# Mutating a nanobody against the molybdopterin synthase sulfur carrier subunit

The target was the molybdopterin synthase sulfur carrier subunit from Laurasiatheria.

Target sequence: MVPRCQVEVLYFAKSAEIAGIRSETISVPQEIKALQLWNEIETRHPGLADVRNQVIFAVRQEYVELGDQLLLLQSGDEIAIIPPISGG

Starting nanobody, numbered sequentially along its chain: QVQLVESGGGLVQPGGSLRLSCVDSRSIDRIDYANWYRQAPGKERELVAALVLKTIEQYADSVKGRFTISRDNAKNTVYLQMRDLKPEDTAVYYCNLEDLRSDEPGPWGQGTQVTVSS

Predicted starting complex, target first:
């Protein structure tokens, strides 16, 4: 069983409107694929599916491609859901 | 009360340059999302540049390659460097700085007028 940690999710612009909040803390496995982390977030806010192909996903201020990239997270890490300015 | 002040606007000829400044009484070290908007008369406010998580730069297509957003922590200031200005860049420019973990919304200032005219 992979240990879990508490990370903070930051919702920017359109993603904040969809989620109804600007930030929240969630519990996730410390080792998780980027796409699986997105799926955890989307499960909490299903409307984010509408922007999945348009958003920039960032972990600790670095771009992360949604896919099989393995993330090593720590409590206090920041996850950002960033829509583009010009819309998709 | 927290106040945000934009400055640096003015009248310039086409092709000219200006650097806008945005100063907030709060420390910009806590700012997750720094934005520059513009609004021409009779038009809706348009987001033109954003600095996300201090490092990720985003620009509207109409200004990409000409505008650069940046921050200077030592001066507690966010900048918008505008180059190769065009008449269609004429607008009041507004800065907005957000600390997404704060329960207080970011303030708006009065804006700074940029006029590009020969």
């Amino acid at each position: 069983m992979v240990p879990r940690c508490q990370v903070e999710v930051l919702y920017f612009a359109k993603s904040a409107e969809i989620a109804g909040i600007r930030s929240e803390t969630i519990s996730v496995p410390q080792e998780i694929k980027a796409l699986q982390l997105w799926n955890e977030i989307e499960t909490r806010h299903p409307g984010l599916a509408d922007v999945r192909n348009q958003v920039i996903f960032a972990v600790r201020q670095e771009y992360v491609e949604l896919g099989d990239q393995l993330l090593l997270l720590q409590s206090g890490d920041e996850i950002a859901i960033i829509p583009p300015i010009s819309g998709g | 009360q927290v106040q945000l002040v934009e400055s640096g606007g003015g009248l310039v000829q086409p092709g000219g340059s200006l650097r806008l400044s945005c100063v907030d009484s709060r420390s910009i070290d806590r700012i997750d999302y720094a934005n520059w908007y513009r609004q021409a008369p009779g038009k809706e406010r348009e987001l033109v540049a954003a600095l996300v998580l201090k490092t990720i730069e985003q620009y509207a297509d109409s200004v990409k390659g000409r505008f650069t957003i940046s921050r200077d922590n030592a001066k507690n200031t966010v900048y918008l460097q505008m180059r190769d200005l065009k008449p269609e860049d004429t607008a009041v420019y507004y800065c907005n700085l957000e600390d997404l973990r704060s329960d207080e919304p970011g303030p708006w200032g009065q804006g700074t007028q940029v006029t590009v005219s020969s």

All structures and binding outcomes described here were computed, not measured.

## CDR3 and CDR2 over the target's strands

The first candidate, Leu100Asp in CDR3, was predicted to be severely damaging. The leucine had rested on the target's Leu10 and Phe12, two nonpolar strand residues, and with aspartate the nanobody could not be placed reliably. A short, charged side chain probably lost too much hydration against that surface without finding a compensating partner. The starting design remained the baseline.

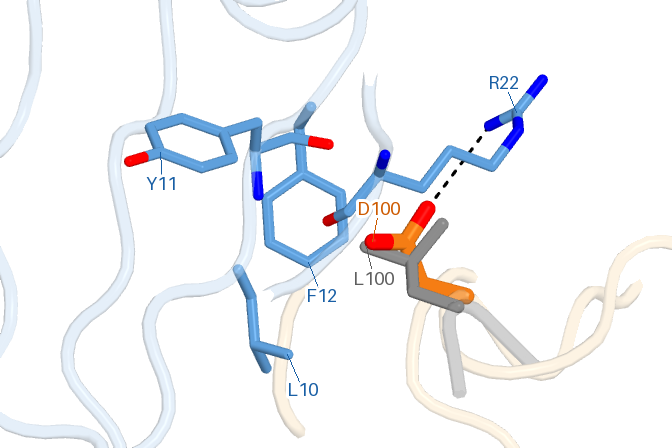
Leu100Asp, with the old side chain in gray, the new one in orange, and the target's Leu10, Tyr11, Phe12 and Arg22 in blue. Only one of the repeated predictions is pictured each time, with dashes for its possible hydrogen bonds; only those that persist from model to model count as bonds in the text.

Ala50Tyr, in CDR2, was predicted to be damaging. Alanine had only grazed the target's loop residue Ile85, and the tyrosine variant yielded no trustworthy complex. Such a light contact need not mean spare room, and the ring may simply have been too large.

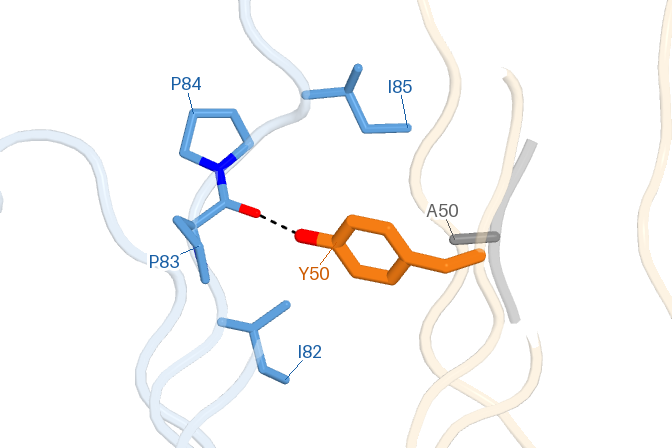
Ala50Tyr beside the target's Ile82, Pro83, Pro84 and Ile85.

The prediction for Leu53Met, also in CDR2, was that it would be tolerated. Methionine kept the leucine's contacts with the target's Phe12, Gln61 and Ala80 and extended to Leu10 and Glu78. Elsewhere, the backbone of the binder's Asp99 gained a hydrogen bond to the target's Arg22. The extra contacts brought no net benefit, so leucine stayed.

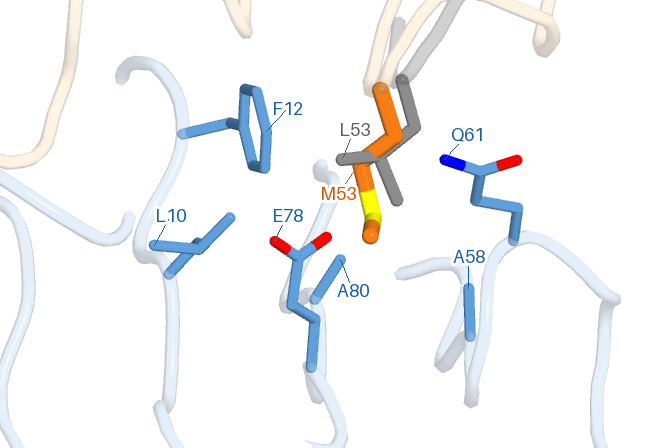
Leu53Met among the target's Leu10, Phe12, Gln61, Glu78 and Ala80.

Back in CDR3, Arg101Pro came out as severely damaging in the prediction. Arginine had formed a salt bridge with the target's Glu78, whereas the proline variant had no convincing bound arrangement. Proline both removes the charge and restricts the backbone, and either could have been responsible.

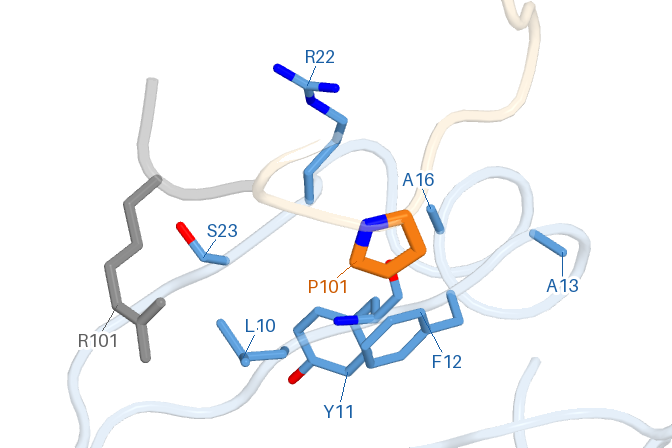
Arg101Pro laid onto the baseline's pose, with target residues including Leu10, Phe12, Arg22 and Ser23.

Val52Ile in CDR2 was predicted to be tolerated, leaving the baseline unchanged. Both side chains lay against the target's Phe12 and Ile82, so the additional carbon found no new partner.

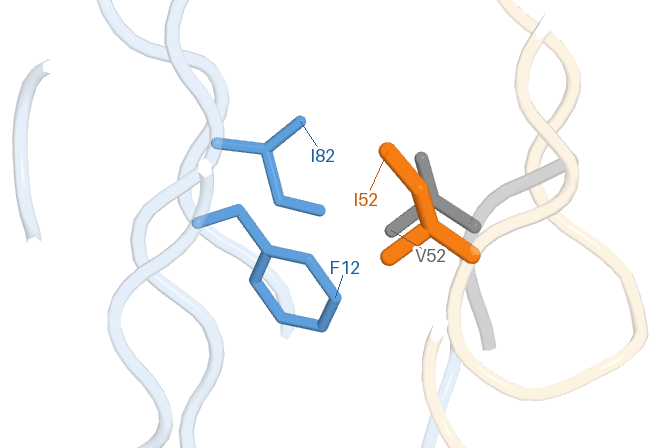
Val52Ile with the target's Phe12 and Ile82.

Leu53Val was predicted to be advantageous and became the baseline. Valine still met the target's Phe12 and Gln61 but no longer reached Ala80. Hydrogen bonds appeared elsewhere, from the binder's Thr55 to the backbone of the target's Gln61, and from the binder's Asp99 backbone to the target's Arg22. Methionine had also produced the Asp99 bond without benefit, so the likelier explanation was that a compact side chain let CDR2 settle and engage Thr55.

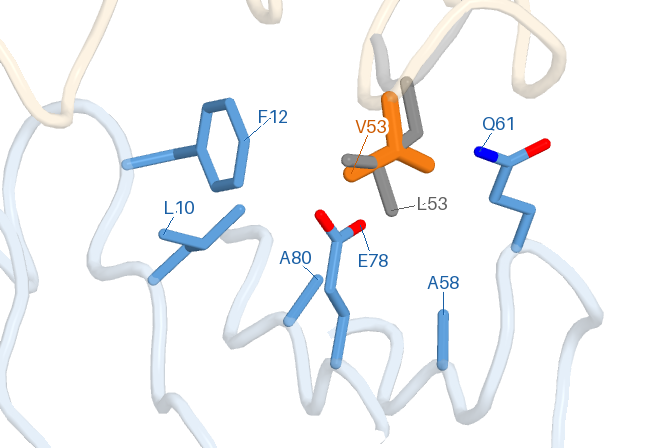
Leu53Val among the target's Leu10, Phe12, Gln61, Glu78 and Ala80.

## Around the target's Phe12, Gln61 and Arg22

In CDR1, Tyr33Phe was predicted to be severely damaging. Either ring sat against the target's Phe12, so the contacts did not explain the loss. The hydroxyl may have helped organize the nanobody's own loops, though that was conjecture.

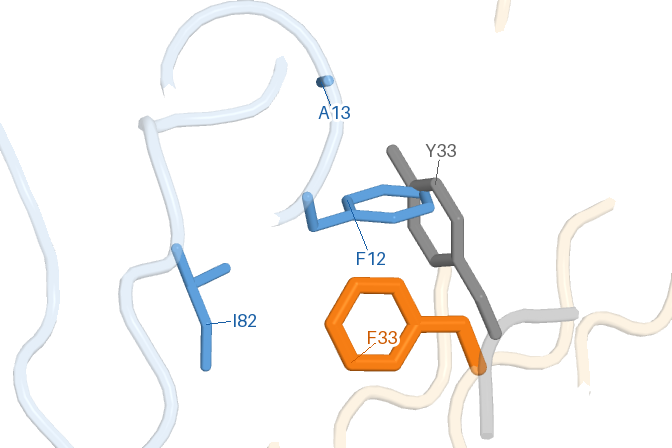
Tyr33Phe near the target's Phe12, Ala13 and Ile82.

The CDR2 mutation Thr55Gly was computed to be highly damaging. The hydrogen bond to the target's Gln61 backbone disappeared, and glycine made no lasting contact. The binder's Lys54 now touched the target's Glu62, but its Val53 left the target's Phe12, while the target's Arg22 lost both the bond from the binder's Asp99 and the packing of Leu100. Losses across CDR2 and CDR3 suggested that a looser, unanchored loop had shifted the whole fit.

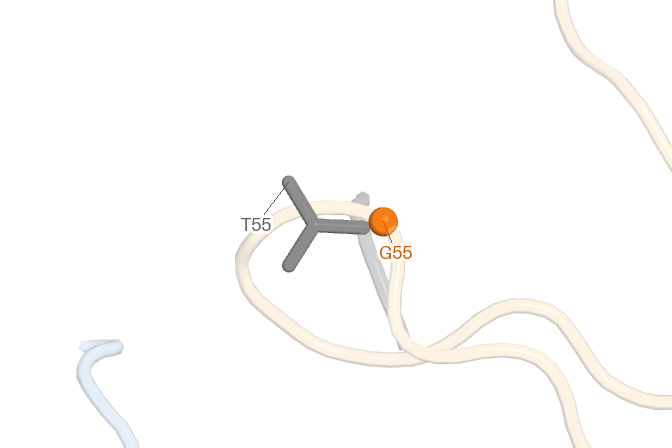
Thr55Gly, with the old binder laid onto the new pose.

Pro105Glu, in CDR3, was predicted to be tolerated and was not carried forward. Proline and glutamate each only brushed the target's Arg22. Placing an opposite charge nearby was not enough to create a salt bridge.

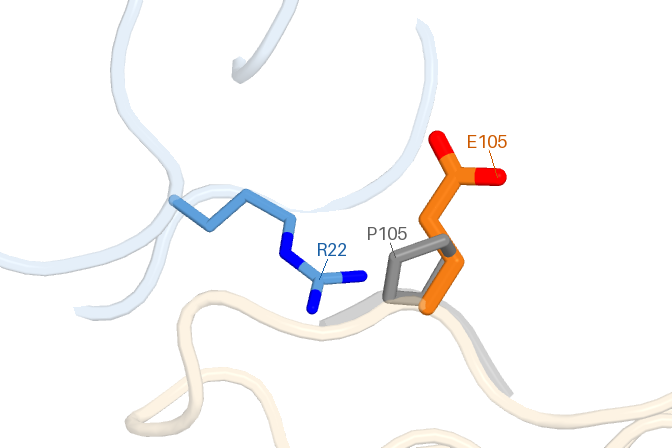
Pro105Glu beside the target's Arg22.

## The surface flanking the target's Gln61

Ile56Phe in the binder's CDR2 was predicted to be advantageous, and it joined Val53 in the baseline. The isoleucine had touched only the target's own Ile56. Phenylalanine kept that contact and spread across the target's Ala58, Gln61, Glu62, Tyr63 and Ile82. Its broad ring presumably covered nonpolar surface, spanning strand and loop residues, that the smaller side chain had left exposed.

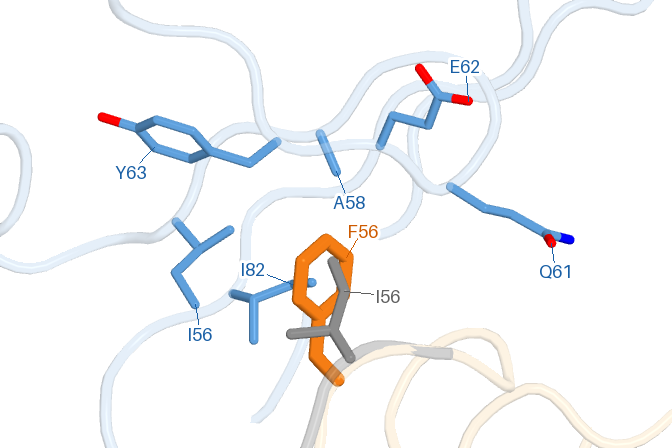
The binder's Ile56Phe with the target's Ile56, Ala58, Gln61, Glu62, Tyr63 and Ile82.

For Asp32Trp in CDR1, the predicted effect was severely damaging. Aspartate had lain against the target's Leu10 and Phe12, close to the like charge of Glu78. Removing that repulsion might have helped, yet the tryptophan variant could not be positioned with confidence. The bulky indole probably did not fit there.

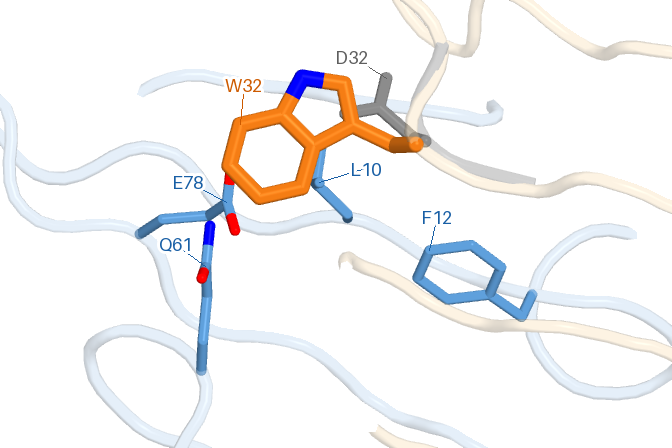
Asp32Trp laid onto the baseline's pose, with the target's Leu10, Phe12, Gln61 and Glu78.

Phe56Arg, in CDR2, was predicted to be heavily damaging. The ring's broad contact with the target patch around Ala58, Tyr63 and Ile82 gave way to an unreliable complex. Although the target's acidic Glu62 was nearby, the site appeared to favor nonpolar coverage over a long, charged side chain. Phenylalanine was retained.

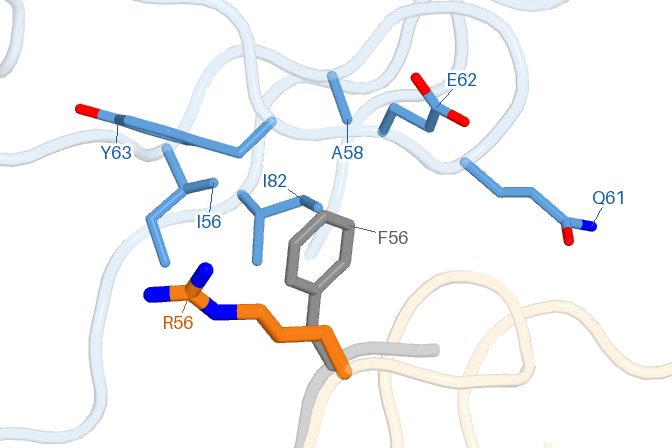
The binder's Phe56Arg with the target's Ile56, Ala58, Gln61, Glu62, Tyr63 and Ile82.

## CDR3 along the target's Arg22

Ser102Trp was damaging in the prediction. The serine's backbone had hydrogen-bonded to the target's Arg22, which tryptophan merely skimmed, and the binder's Asp99 lost its backbone bond to the same arginine. The binder's Asp32 also lost contact with the target's Leu10 and its proximity to Glu78. The large ring likely disturbed the loop shape that presented backbone groups to the arginine.

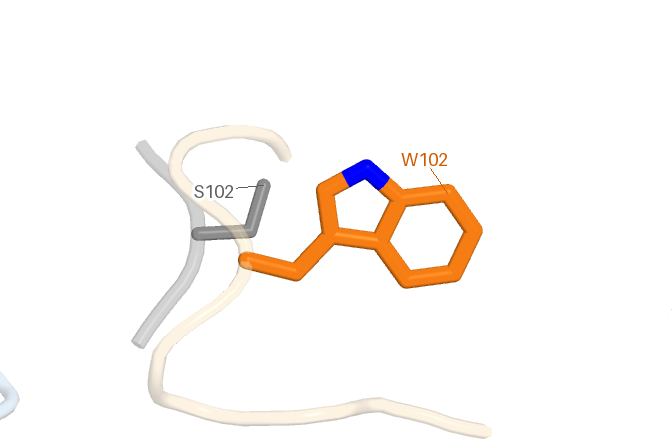
A close-up of Ser102Trp in the binder.

Leu100Gln was predicted to be advantageous and entered the baseline. Like leucine, glutamine lay against the target's Phe12 and Arg22 and bonded through its backbone to Ser23. It gave up the target's Leu10 but added hydrogen bonds to the Tyr11 backbone and to Arg22. The binder's Asp32 meanwhile stopped touching the target's Leu10 and Phe12. The new bonds apparently outweighed the lost packing. Unlike aspartate, glutamine is neutral, reaches farther, and can donate as well as accept hydrogen bonds, which could explain their opposite outcomes.

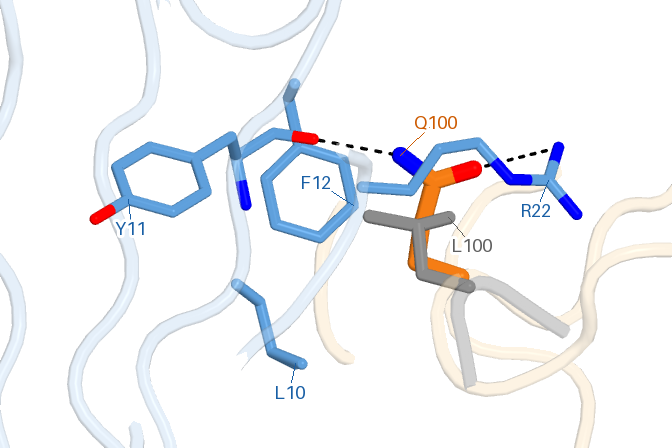
Leu100Gln with the target's Leu10, Tyr11, Phe12 and Arg22.

At the same position, Gln100Ala was predicted to be severely damaging, so glutamine stayed. Alanine touched the target's Leu10 and Phe12, and the binder's Asp32 regained contact with that phenylalanine, but the hydrogen bonds to the target's Tyr11, Arg22 and Ser23 were gone. This supported the inference that glutamine's value lay in its polar network.

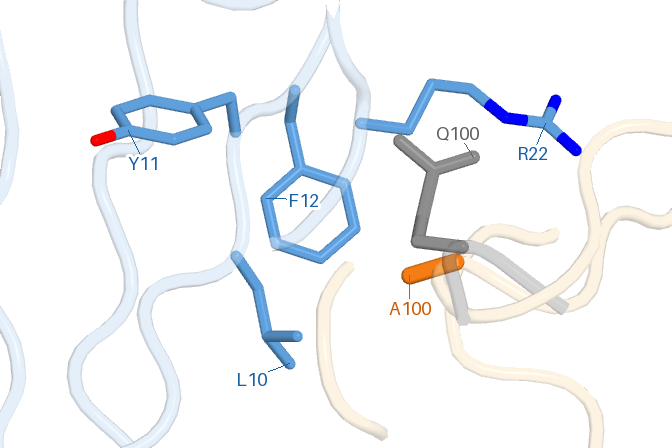
Gln100Ala with the target's Leu10, Tyr11, Phe12 and Arg22.

## CDR2 at the target's Phe12 and Ile82

Val52Ile, tried again on the current baseline, was predicted to be damaging and was not kept. Isoleucine still contacted the target's Phe12 and Ile82, and the binder's Gln58 even gained contact with the target's Pro84 and a hydrogen bond to its Ile85 backbone. Those contacts did not account for the decline. The intervening mutations may have left less room for a substitution that had once been tolerated.

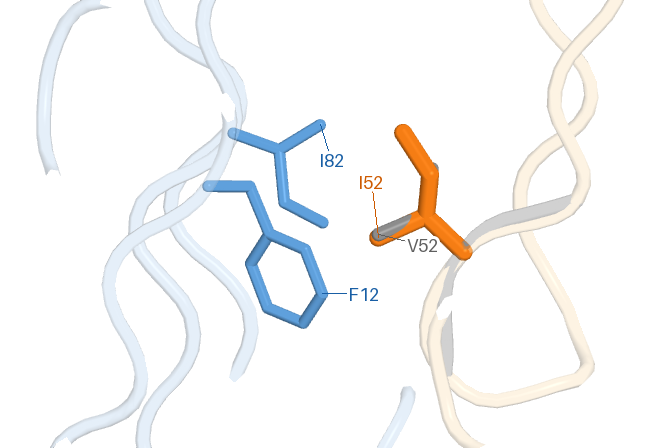
Val52Ile in the later baseline, with the target's Phe12 and Ile82.

## The whole interface

The best design carried Leu53Val/Ile56Phe/Leu100Gln. It was predicted to be far better than the starting nanobody, and its interface was modelled with confidence.

Final sequence: QVQLVESGGGLVQPGGSLRLSCVDSRSIDRIDYANWYRQAPGKERELVAALVVKTFEQYADSVKGRFTISRDNAKNTVYLQMRDLKPEDTAVYYCNLEDQRSDEPGPWGQGTQVTVSS

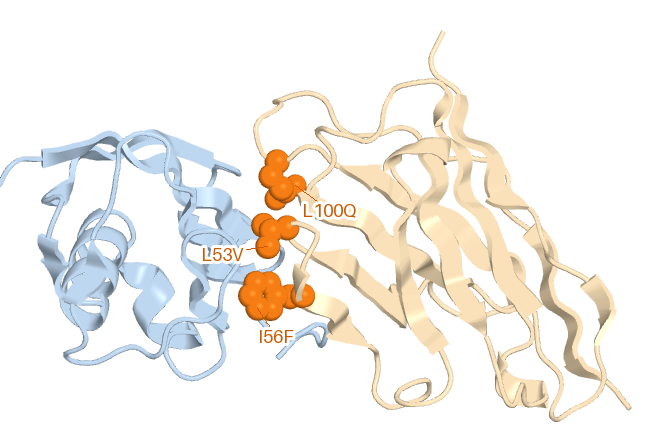
The final complex, with the target in pale blue, the binder in pale orange, and the side chains changed by Leu53Val/Ile56Phe/Leu100Gln as orange spheres.

The predictions favored a binder that surrounded the target's Phe12 with Tyr33, compact valines at 52 and 53, and Gln100. They preferred an aromatic ring at binder position 56, covering the target patch around Ala58, Tyr63 and Ile82, and threonine over glycine at 55. The binder's Leu47 and Gln58 rested on the target's Ile85, with Gln58 also bonding to the target's Pro83 backbone, though neither was varied.

In CDR3, they favored a long, neutral hydrogen-bonding side chain at 100 and arginine at 101, which finally paired with the target's Glu8 and Glu78. The loop also held the target's Arg22 through a salt bridge from Glu98 and backbone bonds from Asp99, Ser102 and Glu104.

The binder changes to avoid, by these predictions, were bulky rings at 32, 50 and 102, phenylalanine at 33, arginine at 56, aspartate or alanine at 100, proline at 101 and, in the final setting, isoleucine at 52. Overall, they favored side chains matched in size and polarity to their sites, on loops that kept their shape.